# Shaping a nanobody to the NTTRR-F1 domain

A protein surface built from strands poses an awkward chemical problem: nonpolar side chains lie next to amides and charges, so a binder must cover the former without depriving the latter of partners. The NTTRR-F1 domain from the Bacillus subtilis group presented such a surface to a nanobody. All structures and binding effects described here were computed, and none was measured.

Target sequence: MNNVIVNGGFETGNLTGWAFANTSVINTFAHSGSYSAQFISSQPYAFLGQIVPVVSGQSLIFTVSLGKTGNNPSPQVTIQILFVNSEGEQIEGGQKFIIATGKLPNVSFNTWNEIYRTIETPAEAVNAVVVISKTTFGSVLIDDVSLIESAGGIGPTGPTGATGPTGPTGATGSTGPTG

Starting nanobody: QVQLVESGGGSVQAGGSLRLSCAASGNTLSVNTMGWFRQAPGKEREGVAALTIGLGYTYYADSVKGRFTVSLDNAKNTVYLQMNSLKPEDTALYYCAAAAGGEFSFTLRPSDFDYWGQGTQVTVSA

The predicted pose of the binder on its target:
């Protein structure tokens, strides 16, 4: 299985491979390893994003672990997986899913919201764009982001039942190859 | 609360070049995309090019690929459209547009953009 997300566990200790706004890497909490990413709680807008190669017809599994710190309700978190063709145009077949305000667990109790979705890569897709974002104040921690080919084209049964170019070059960090 | 001001329009002969500028001001912190649209007389407004801020992804209408380049100067909050090899068909009123919020779209639909400039005229003579 090939994970196309670079530095999805943030174990580099930085955001290499990610485009971002108002996001930092921390070592005080992690779902796995030593590091996680956080959206800065005092900023109303934050995002993390990658544009990664995909193969049309490929069955993918997206995963992420989300949490918060502190006693205030977590902001709404939006996750988008978009597909683009060889001309760089967005095509149909993407997914958007919302974690509602107040739904993230407090990671200081050793609890994370583990999300996964099976995603079919549409015809003509050459890249996927994975974006995790918030538009309101509050704590969001993010760890263990992956987008992995599912063997045999059928996604795993989801026992945890989630409640889914460059082109570009906004992110110029060195690649973290799979590894 | 985002204000967009275009400049750099004018008249040029076919094969020529122009560079449009769009300065953004106001509450720009959540602007995630800036782009260019155009409207010729009697036609619908159509997308030309856009650039995602942070992601750095650029995308273009088929009619301008290879001829037009969109770019950003973050220090000046200014997006540019470099237009080369201009054709009479490029004659239009060119608008700058901005999309805000946490949701990204890589489409050139006017409905995906929240803020609009007043436009700058580009005229290309045969």
């Amino acid at each position: 299985m090939n994970n196309v997300i670079v530095n999805g566990g943030f174990e580099t200790g930085n955001l290499t491979g990610w485009a971002f706004a108002n996001t930092s890497v921390i070592n005080t909490f992690a779902h796995s390893g030593s590091y996680s990413a956080q959206f800065i709680s005092s900023q109303p807008y934050a995002f993390l994003g990658q544009i990664v190669p995909v193969v049309s017809g490929q069955s993918l599994i997206f995963t992420v672990s989300l949490g918060k710190t502190g006693n205030n309700p977590s902001p709404q978190v939006t996750i988008q997986i978009l597909f683009v063709n060889s001309e760089g145009e967005q095509i149909e077949g993407g997914q958007k899913f919302i974690i509602a305000t107040g739904k993230l667990p407090n990671v200081s109790f050793n609890t994370w919201n583990e999300i996964y979705r099976t995603i079919e890569t549409p015809a003509e897709a050459v890249n996927a764009v994975v974006v995790i974002s918030k538009t309101t104040f509050g704590s969001v921690l993010i760890d263990d982001v992956s987008l992995i080919e599912s063997a045999g084209g059928i996604g795993p049964t989801g026992p945890t039942g989630a409640t889914g170019p460059t082109g570009p070059t906004g992110a110029t960090g060195s690649t973290g190859p799979t590894g | 609360q985002v204000q967009l001001v275009e400049s750099g329009g004018g008249s040029v002969q076919a094969g020529g070049s122009l560079r449009l500028s769009c300065a953004a001001s106001g509450n720009t912190l959540s602007v995630n995309t800036m782009g260019w649209f155009r409207q010729a007389p009697g036609k619908e407004r159509e997308g030309v090019a856009a650039l995602t801020i942070g992601l750095g992804y650029t995308y273009y209408a088929d009619s301008v690929k290879g001829r037009f380049t969109v770019s950003l100067d973050n220090a000046k909050n200014t997006v540019y459209l470099q237009m080369n090899s201009l054709k009479p068909e490029d004659t239009a009123l060119y608008y700058c547009a901005a999309a805000a919020g946490g949701e990204f779209s890589f489409t050139l639909r006017p409905s995906d953009f929240d803020y609009w400039g007043q436009g700058t005229q580009v005229t290309v003579s045969a």

Residues are numbered sequentially along each chain, without an antibody numbering scheme. All mutations were in the nanobody, and each mutant was compared with its parent, the best design up to that point.

In the starting model, CDR1 touched the target's Tyr45, while CDR2 and CDR3 lay across its strands. Framework residue Lys65 formed salt bridges with target Glu87 and Glu89, although the like-charged Asp62 of the binder also sat nearby.

## L29Y + S30R + N32P + I53R

In CDR1, Ser30 rested against target Tyr45, which Leu29 and Asn32 only grazed. Ile53 in CDR2 brushed target Phe47. Predicted binding was reduced, and the parent was kept. In a shifted pose, Tyr29 reached target Pro44 and Arg30 added target Thr135, while Pro32 stayed marginal and Arg53 had no steady partner. Added contacts were thus no guarantee of improvement, though no single mutation could be blamed.

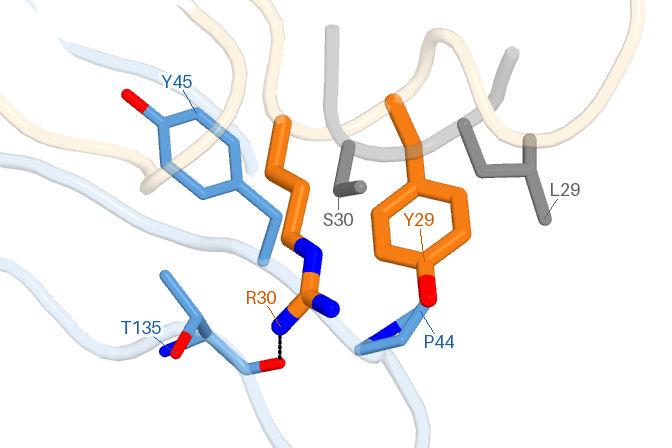
S30R and L29Y are shown beside target Pro44, Tyr45 and Thr135, with old side chains in gray, new ones in orange and target residues in blue. The close-ups each come from a single predicted structure, whose polar contacts are dashed; some don't hold up in repeat predictions, and the text doesn't count them.

## L55I + G56K + E103P + T107L

In CDR2, Leu55 covered target Ala19, Phe47 and Gly49, and Gly56 skimmed the target's tail. In CDR3, Glu103 touched target Gln80 and formed a salt bridge with Lys96, while Thr107 met target Gln90. This mutant was far less likely to bind, by the model, and no reliable pose emerged. Proline removed a charge partner and restricted the backbone, but the other mutations could equally have been responsible.

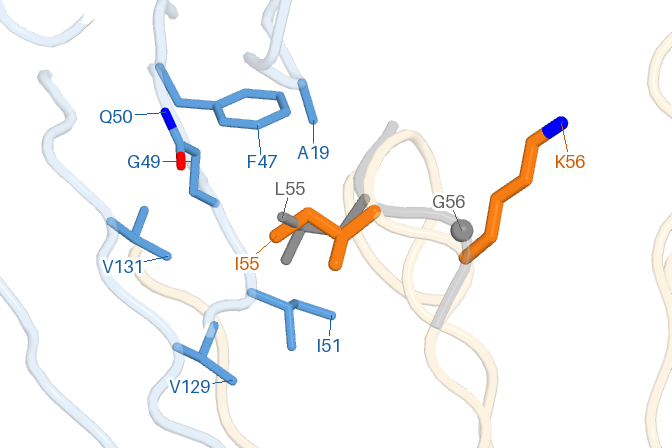
L55I and G56K are shown with target Ala19, Phe47, Gly49 and Ile51.

## Y57R + G102S + F104Y + T107R

Tyr57 of CDR2 lay against target Ile51, Val84, Gly88 and Pro168 and hydrogen-bonded to the Gly88 backbone. In CDR3, Gly102 made a backbone hydrogen bond to target Ser133, Phe104 contacted target Phe47 and Val131, and Thr107 touched target Gln90. The mutant came out far behind in the prediction. Ser102 and Arg107 preserved their predecessors' contacts, but Arg57 retained only Ile51, and Tyr104 traded Phe47 packing for a hydrogen bond to target Tyr45. Lost nonpolar contact at these two positions was a plausible cause.

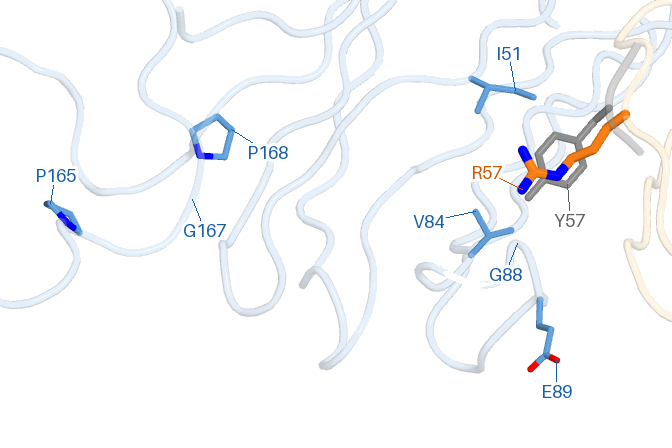
Y57R is shown with target Ile51, Val84, Gly88 and Pro168.

## G102I

Gly102, which had no side chain, hydrogen-bonded to target Ser133 through its backbone. Isoleucine here was expected to reduce affinity. It reached target Thr78 and Thr135, but the hydrogen bond disappeared and the pose moved. The binder's Phe104 lost target Phe47, Tyr57 lost target Val84, and Lys65 lost its salt bridge to target Glu89. The branched side chain probably needed more room than the site allowed.

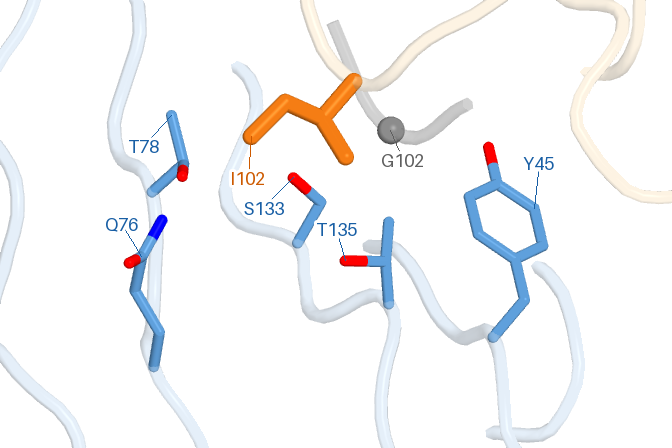
G102I is shown with target Thr78, Ser133 and Thr135.

## L55A + Y57F + G101V + G102S

Leu55 and Tyr57 supplied the main CDR2 contacts, from target Phe47 across to Gly88. In CDR3, Gly101 grazed target Tyr45 and Thr135, and Gly102 bonded to target Ser133. Predicted binding fell sharply. The nanobody adopted a different pose, in which Ala55, Val101 and Ser102 made only glancing contact. Phe57 met target Ile51 and Val129 but lacked a hydroxyl for the Gly88 bond. Several attachments were lost together, so their contributions could not be separated.

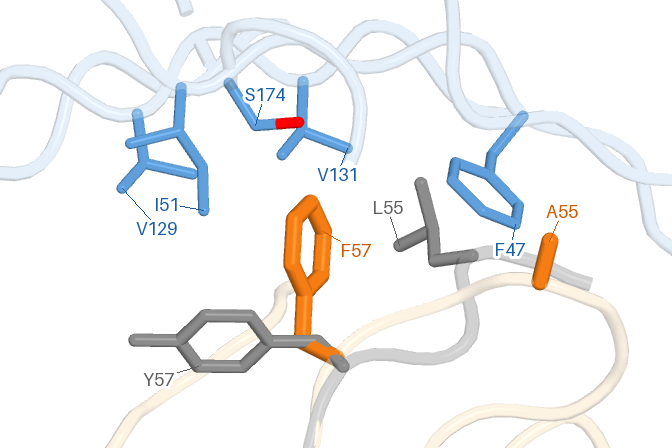
Y57F and L55A are shown near target Phe47, Ile51, Val129 and Val131, with the old binder laid onto the new pose.

## F106V

The CDR3 residue Phe106 lay against target Val84, Gln90 and Val129, with a backbone hydrogen bond to Gln90. With valine, the nanobody was much less likely to bind, by the model. Val106 kept both interactions with Gln90 but reached neither target valine. Nonpolar character alone was apparently insufficient without the reach of the ring.

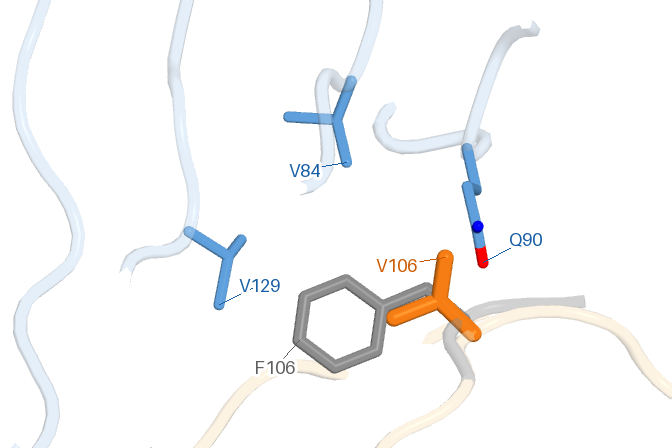
F106V is shown with target Val84, Gln90 and Val129.

## L55Q

Leu55 sat on the nonpolar patch formed by target Ala19, Phe47 and Gly49. Glutamine was expected to reduce affinity greatly, and the model could not place the mutant with confidence. The two side chains are similar in size, which suggested a chemical cause: an amide would give up water here and find few hydrogen-bond partners in return.

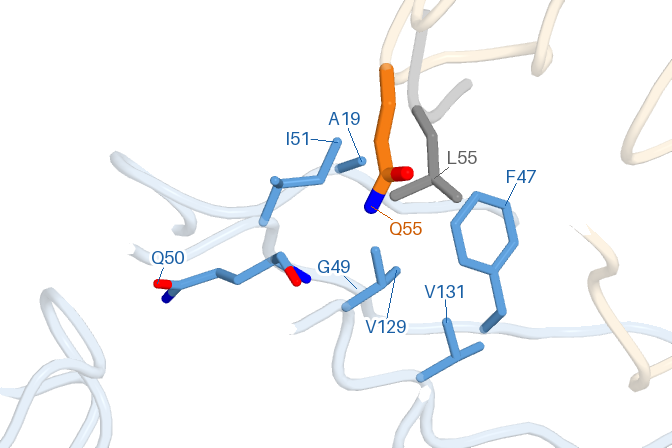
L55Q is shown with target Ala19, Phe47, Gly49 and Val131.

## G54T + G102S + E103Y + F106Y

Gly54 of CDR2 lightly touched target Ala19, Phe47 and the tail. Gly102, Glu103 and Phe106 tied CDR3 to target Ser133, Lys96 and the Val84/Val129 patch, respectively. The combination finished far behind the parent in the prediction and had no dependable pose. A missing charge partner or a hydroxyl among nonpolar groups might have contributed, but the contacts could not settle the matter.

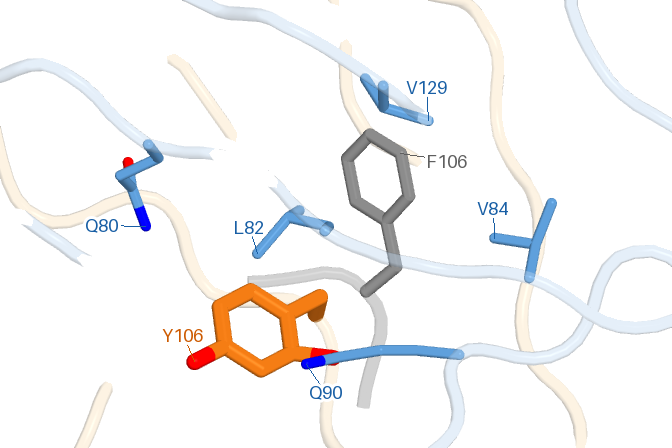
F106Y is shown with target Leu82, Val84, Gln90 and Val129.

## Y57E

Tyr57 combined packing on target Ile51, Val84, Gly88 and Pro168 with a hydrogen bond to the Gly88 backbone. Glutamate reduced predicted binding. Only its Ile51 contact survived, although the shifted pose let the binder's Phe106 reach target Leu82. A carboxylate probably replaced the ring poorly, especially near the acidic target residues Glu87 and Glu89.

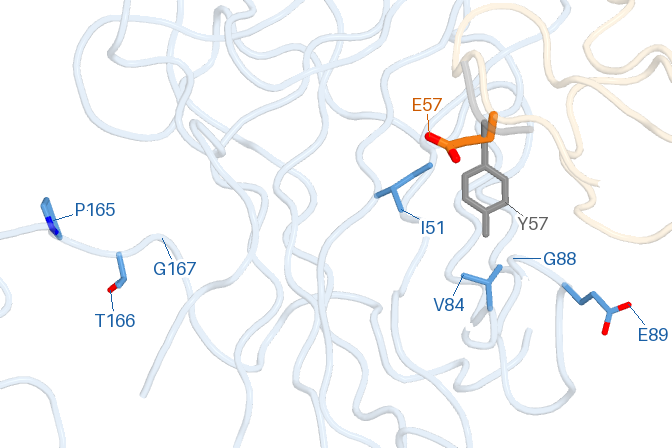
Y57E is shown with target Ile51, Val84, Gly88 and Glu89.

## G102M

Gly102 held its backbone close enough to bond with target Ser133. The methionine mutant was less likely to bind, by the model. Met102 touched target Tyr45, Ser133 and Thr135, but the hydrogen bond was lost, and the binder's Ser30 left Tyr45 as the pose moved. Since flexible methionine fared like branched isoleucine, bulk seemed to be the difficulty.

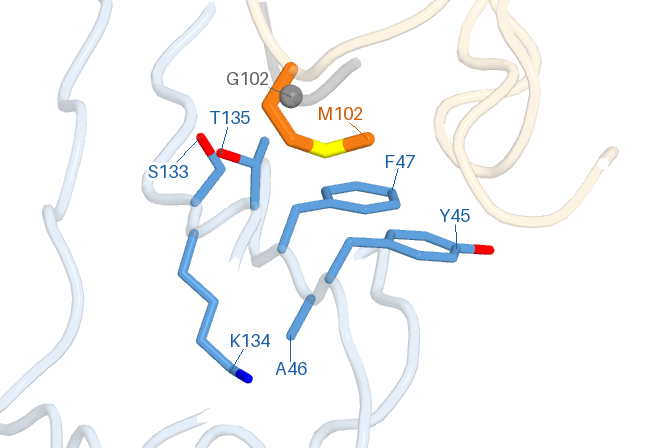
G102M is shown with target Tyr45, Ser133 and Thr135.

## L55R

Leu55 offered a hydrocarbon surface to target Ala19, Phe47 and Gly49. With arginine, predicted binding was greatly reduced and the pose became uncertain. Burying a charged guanidinium group is costly without a countercharge. Together with the glutamine mutant, this suggested that the patch rejected strongly polar side chains.

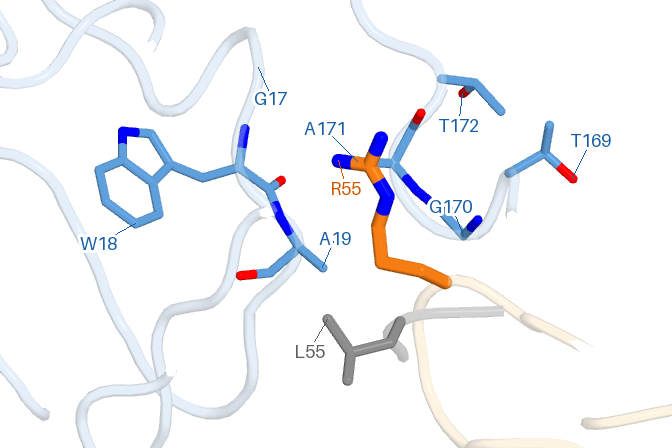
L55R is shown near target Gly17, Trp18, Ala19 and Thr169 to Thr172, with the mutant laid onto the parent's pose.

## S30F

The small Ser30 of CDR1 contacted only target Tyr45. Phenylalanine was expected to enhance affinity, and this mutant became the parent. Its ring spread over target Pro44, Tyr45 and Thr135. The pose adjusted, bringing the binder's Leu29 onto Pro44 and Phe106 onto target Leu82, while Glu103 lost its packing against target Lys96. Aromatic rings pack well against proline and tyrosine, which probably accounted for the gain.

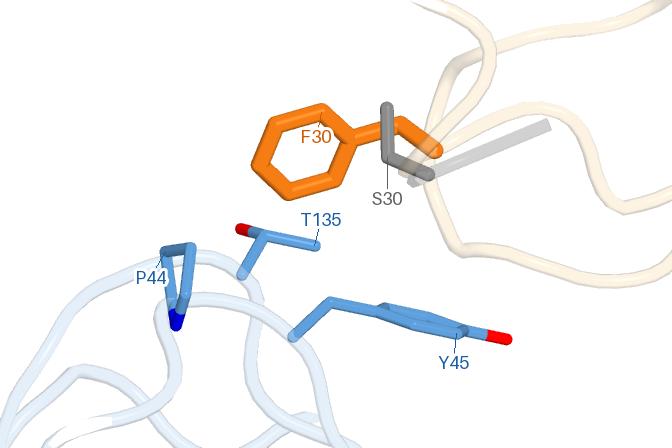
S30F is shown with target Pro44, Tyr45 and Thr135.

## L29E + L55F + G102A + P110E

In the new parent, Leu29 touched target Pro44 and Tyr45, and Leu55 touched target Phe47 and Gly49. Gly102 now only brushed target Tyr45, Ser133 and Thr135, while Pro110 in CDR3 had no steady partner. The mutant came out ahead in the prediction, and all four mutations were carried forward.

After another shift in pose, Phe55 spanned target Ala19, Phe47, Gly49, Gln50, Ile51, Val129 and Val131. Ala102 restored the backbone bond to Ser133, and the binder's Glu103 again packed against target Lys96. Glu29 made little contact, and Glu110 had no lasting partner. The broad nonpolar footprint of Phe55 was an attractive explanation, although that mutation was never tested alone.

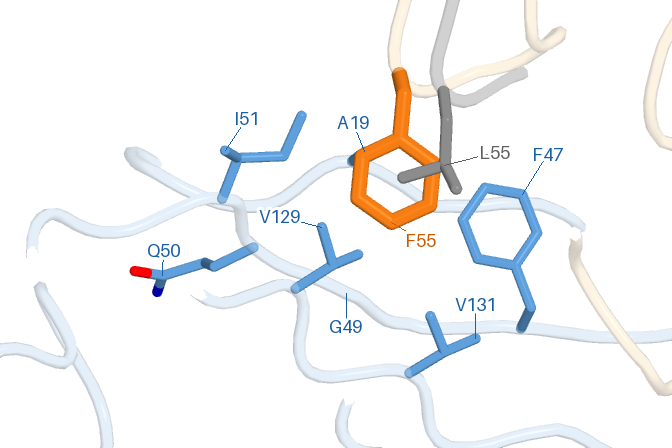
L55F is shown with target Ala19, Phe47, Gly49, Ile51, Val129 and Val131.

## I53L + F55M + Y59R + F106A

In CDR2, Ile53 and Tyr59 grazed target Phe47 and Gly88, respectively, while Phe55 covered its broad patch. Phe106 contacted target Ile51, Leu82, Val84 and Val129. Predicted binding was greatly reduced, so the parent stood. Met55 kept only target Gly49, Ile51 and Val129, Ala106 held only target Gln90, and Leu53 had no steady contact. Ala102 also lost its bond to target Ser133. Arg59 gained a salt bridge with target Glu92, which apparently could not offset the removal of two rings.

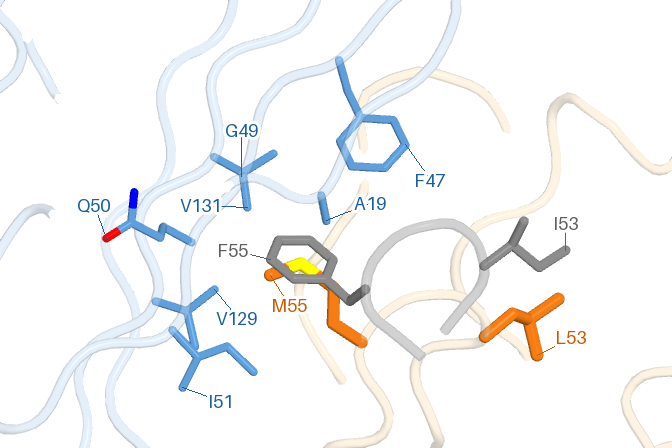
F55M and I53L are shown with target Phe47, Gly49, Ile51 and Val129.

## V31I + Y59N + A99R + D112A

Tyr59 lay just within reach of target Gly88, whereas Val31 in CDR1 and Ala99 and Asp112 in CDR3 had no steady target contacts. Predicted binding was improved, and all four mutations were retained. Asn59 still only grazed Gly88, and the other three remained without regular partners. The contacts did not explain the gain, though loop shape or the more positive net charge might have mattered.

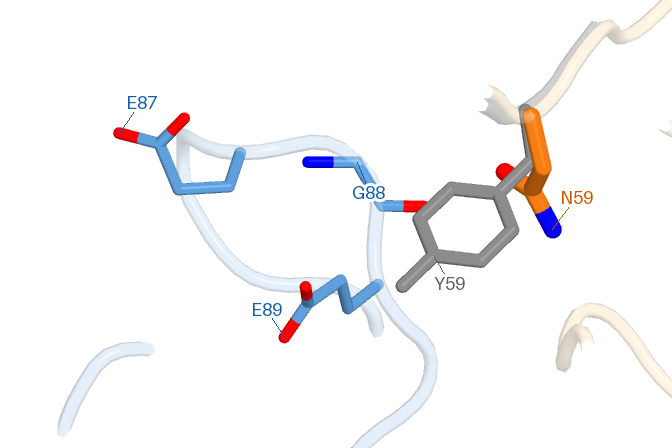
Y59N is shown with target Glu87, Gly88 and Glu89.

## The final design

The best design carried L29E + S30F + V31I + L55F + Y59N + A99R + G102A + P110E + D112A. It was far more likely to bind than the starting nanobody, by the model, and its interface was predicted with confidence.

Final nanobody: QVQLVESGGGSVQAGGSLRLSCAASGNTEFINTMGWFRQAPGKEREGVAALTIGFGYTNYADSVKGRFTVSLDNAKNTVYLQMNSLKPEDTALYYCAARAGAEFSFTLRESAFDYWGQGTQVTVSA

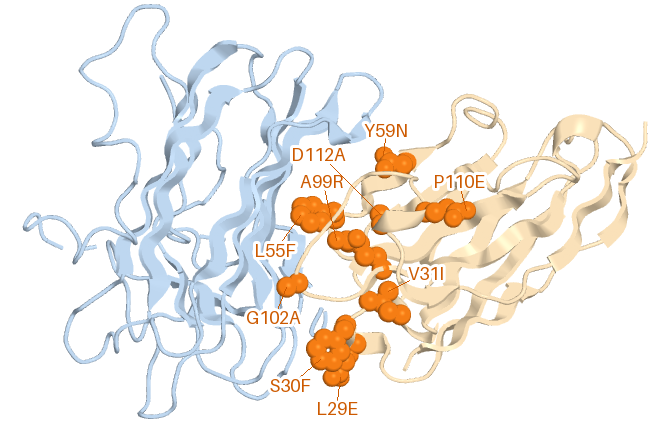
The final complex is shown with the target in pale blue, the binder in pale orange and side chains that differ from the start as orange spheres.

## What this target wants from a binder

The predictions favored aromatic side chains on the target's nonpolar patches. Binder Phe30 covered target Pro44, Tyr45 and Thr135, Phe55 covered the strands around target Phe47, Gly49 and Ile51, and Phe106 reached target Leu82 and Val129. Tyr57 added both packing and a hydrogen bond at target Gly88. Phe104 lay on target Phe47 and Val131, although it was never mutated alone.

Polar contacts accompanied these rings. The binder's backbone at 102, 104 and 106 bonded to target Ser133, Gln80 and Gln90, respectively, and position 102 appeared to need a small residue such as glycine or alanine. Binder Glu103 and Lys65 paired with target Lys96 and Glu87, though neither salt bridge was tested in isolation.

The predictions argued against polar or charged side chains at binder position 55, a charge in place of Tyr57, bulk at 102 and a smaller side chain at 106. They favored extending nonpolar coverage while preserving the hydrogen bonds of the CDR3 backbone.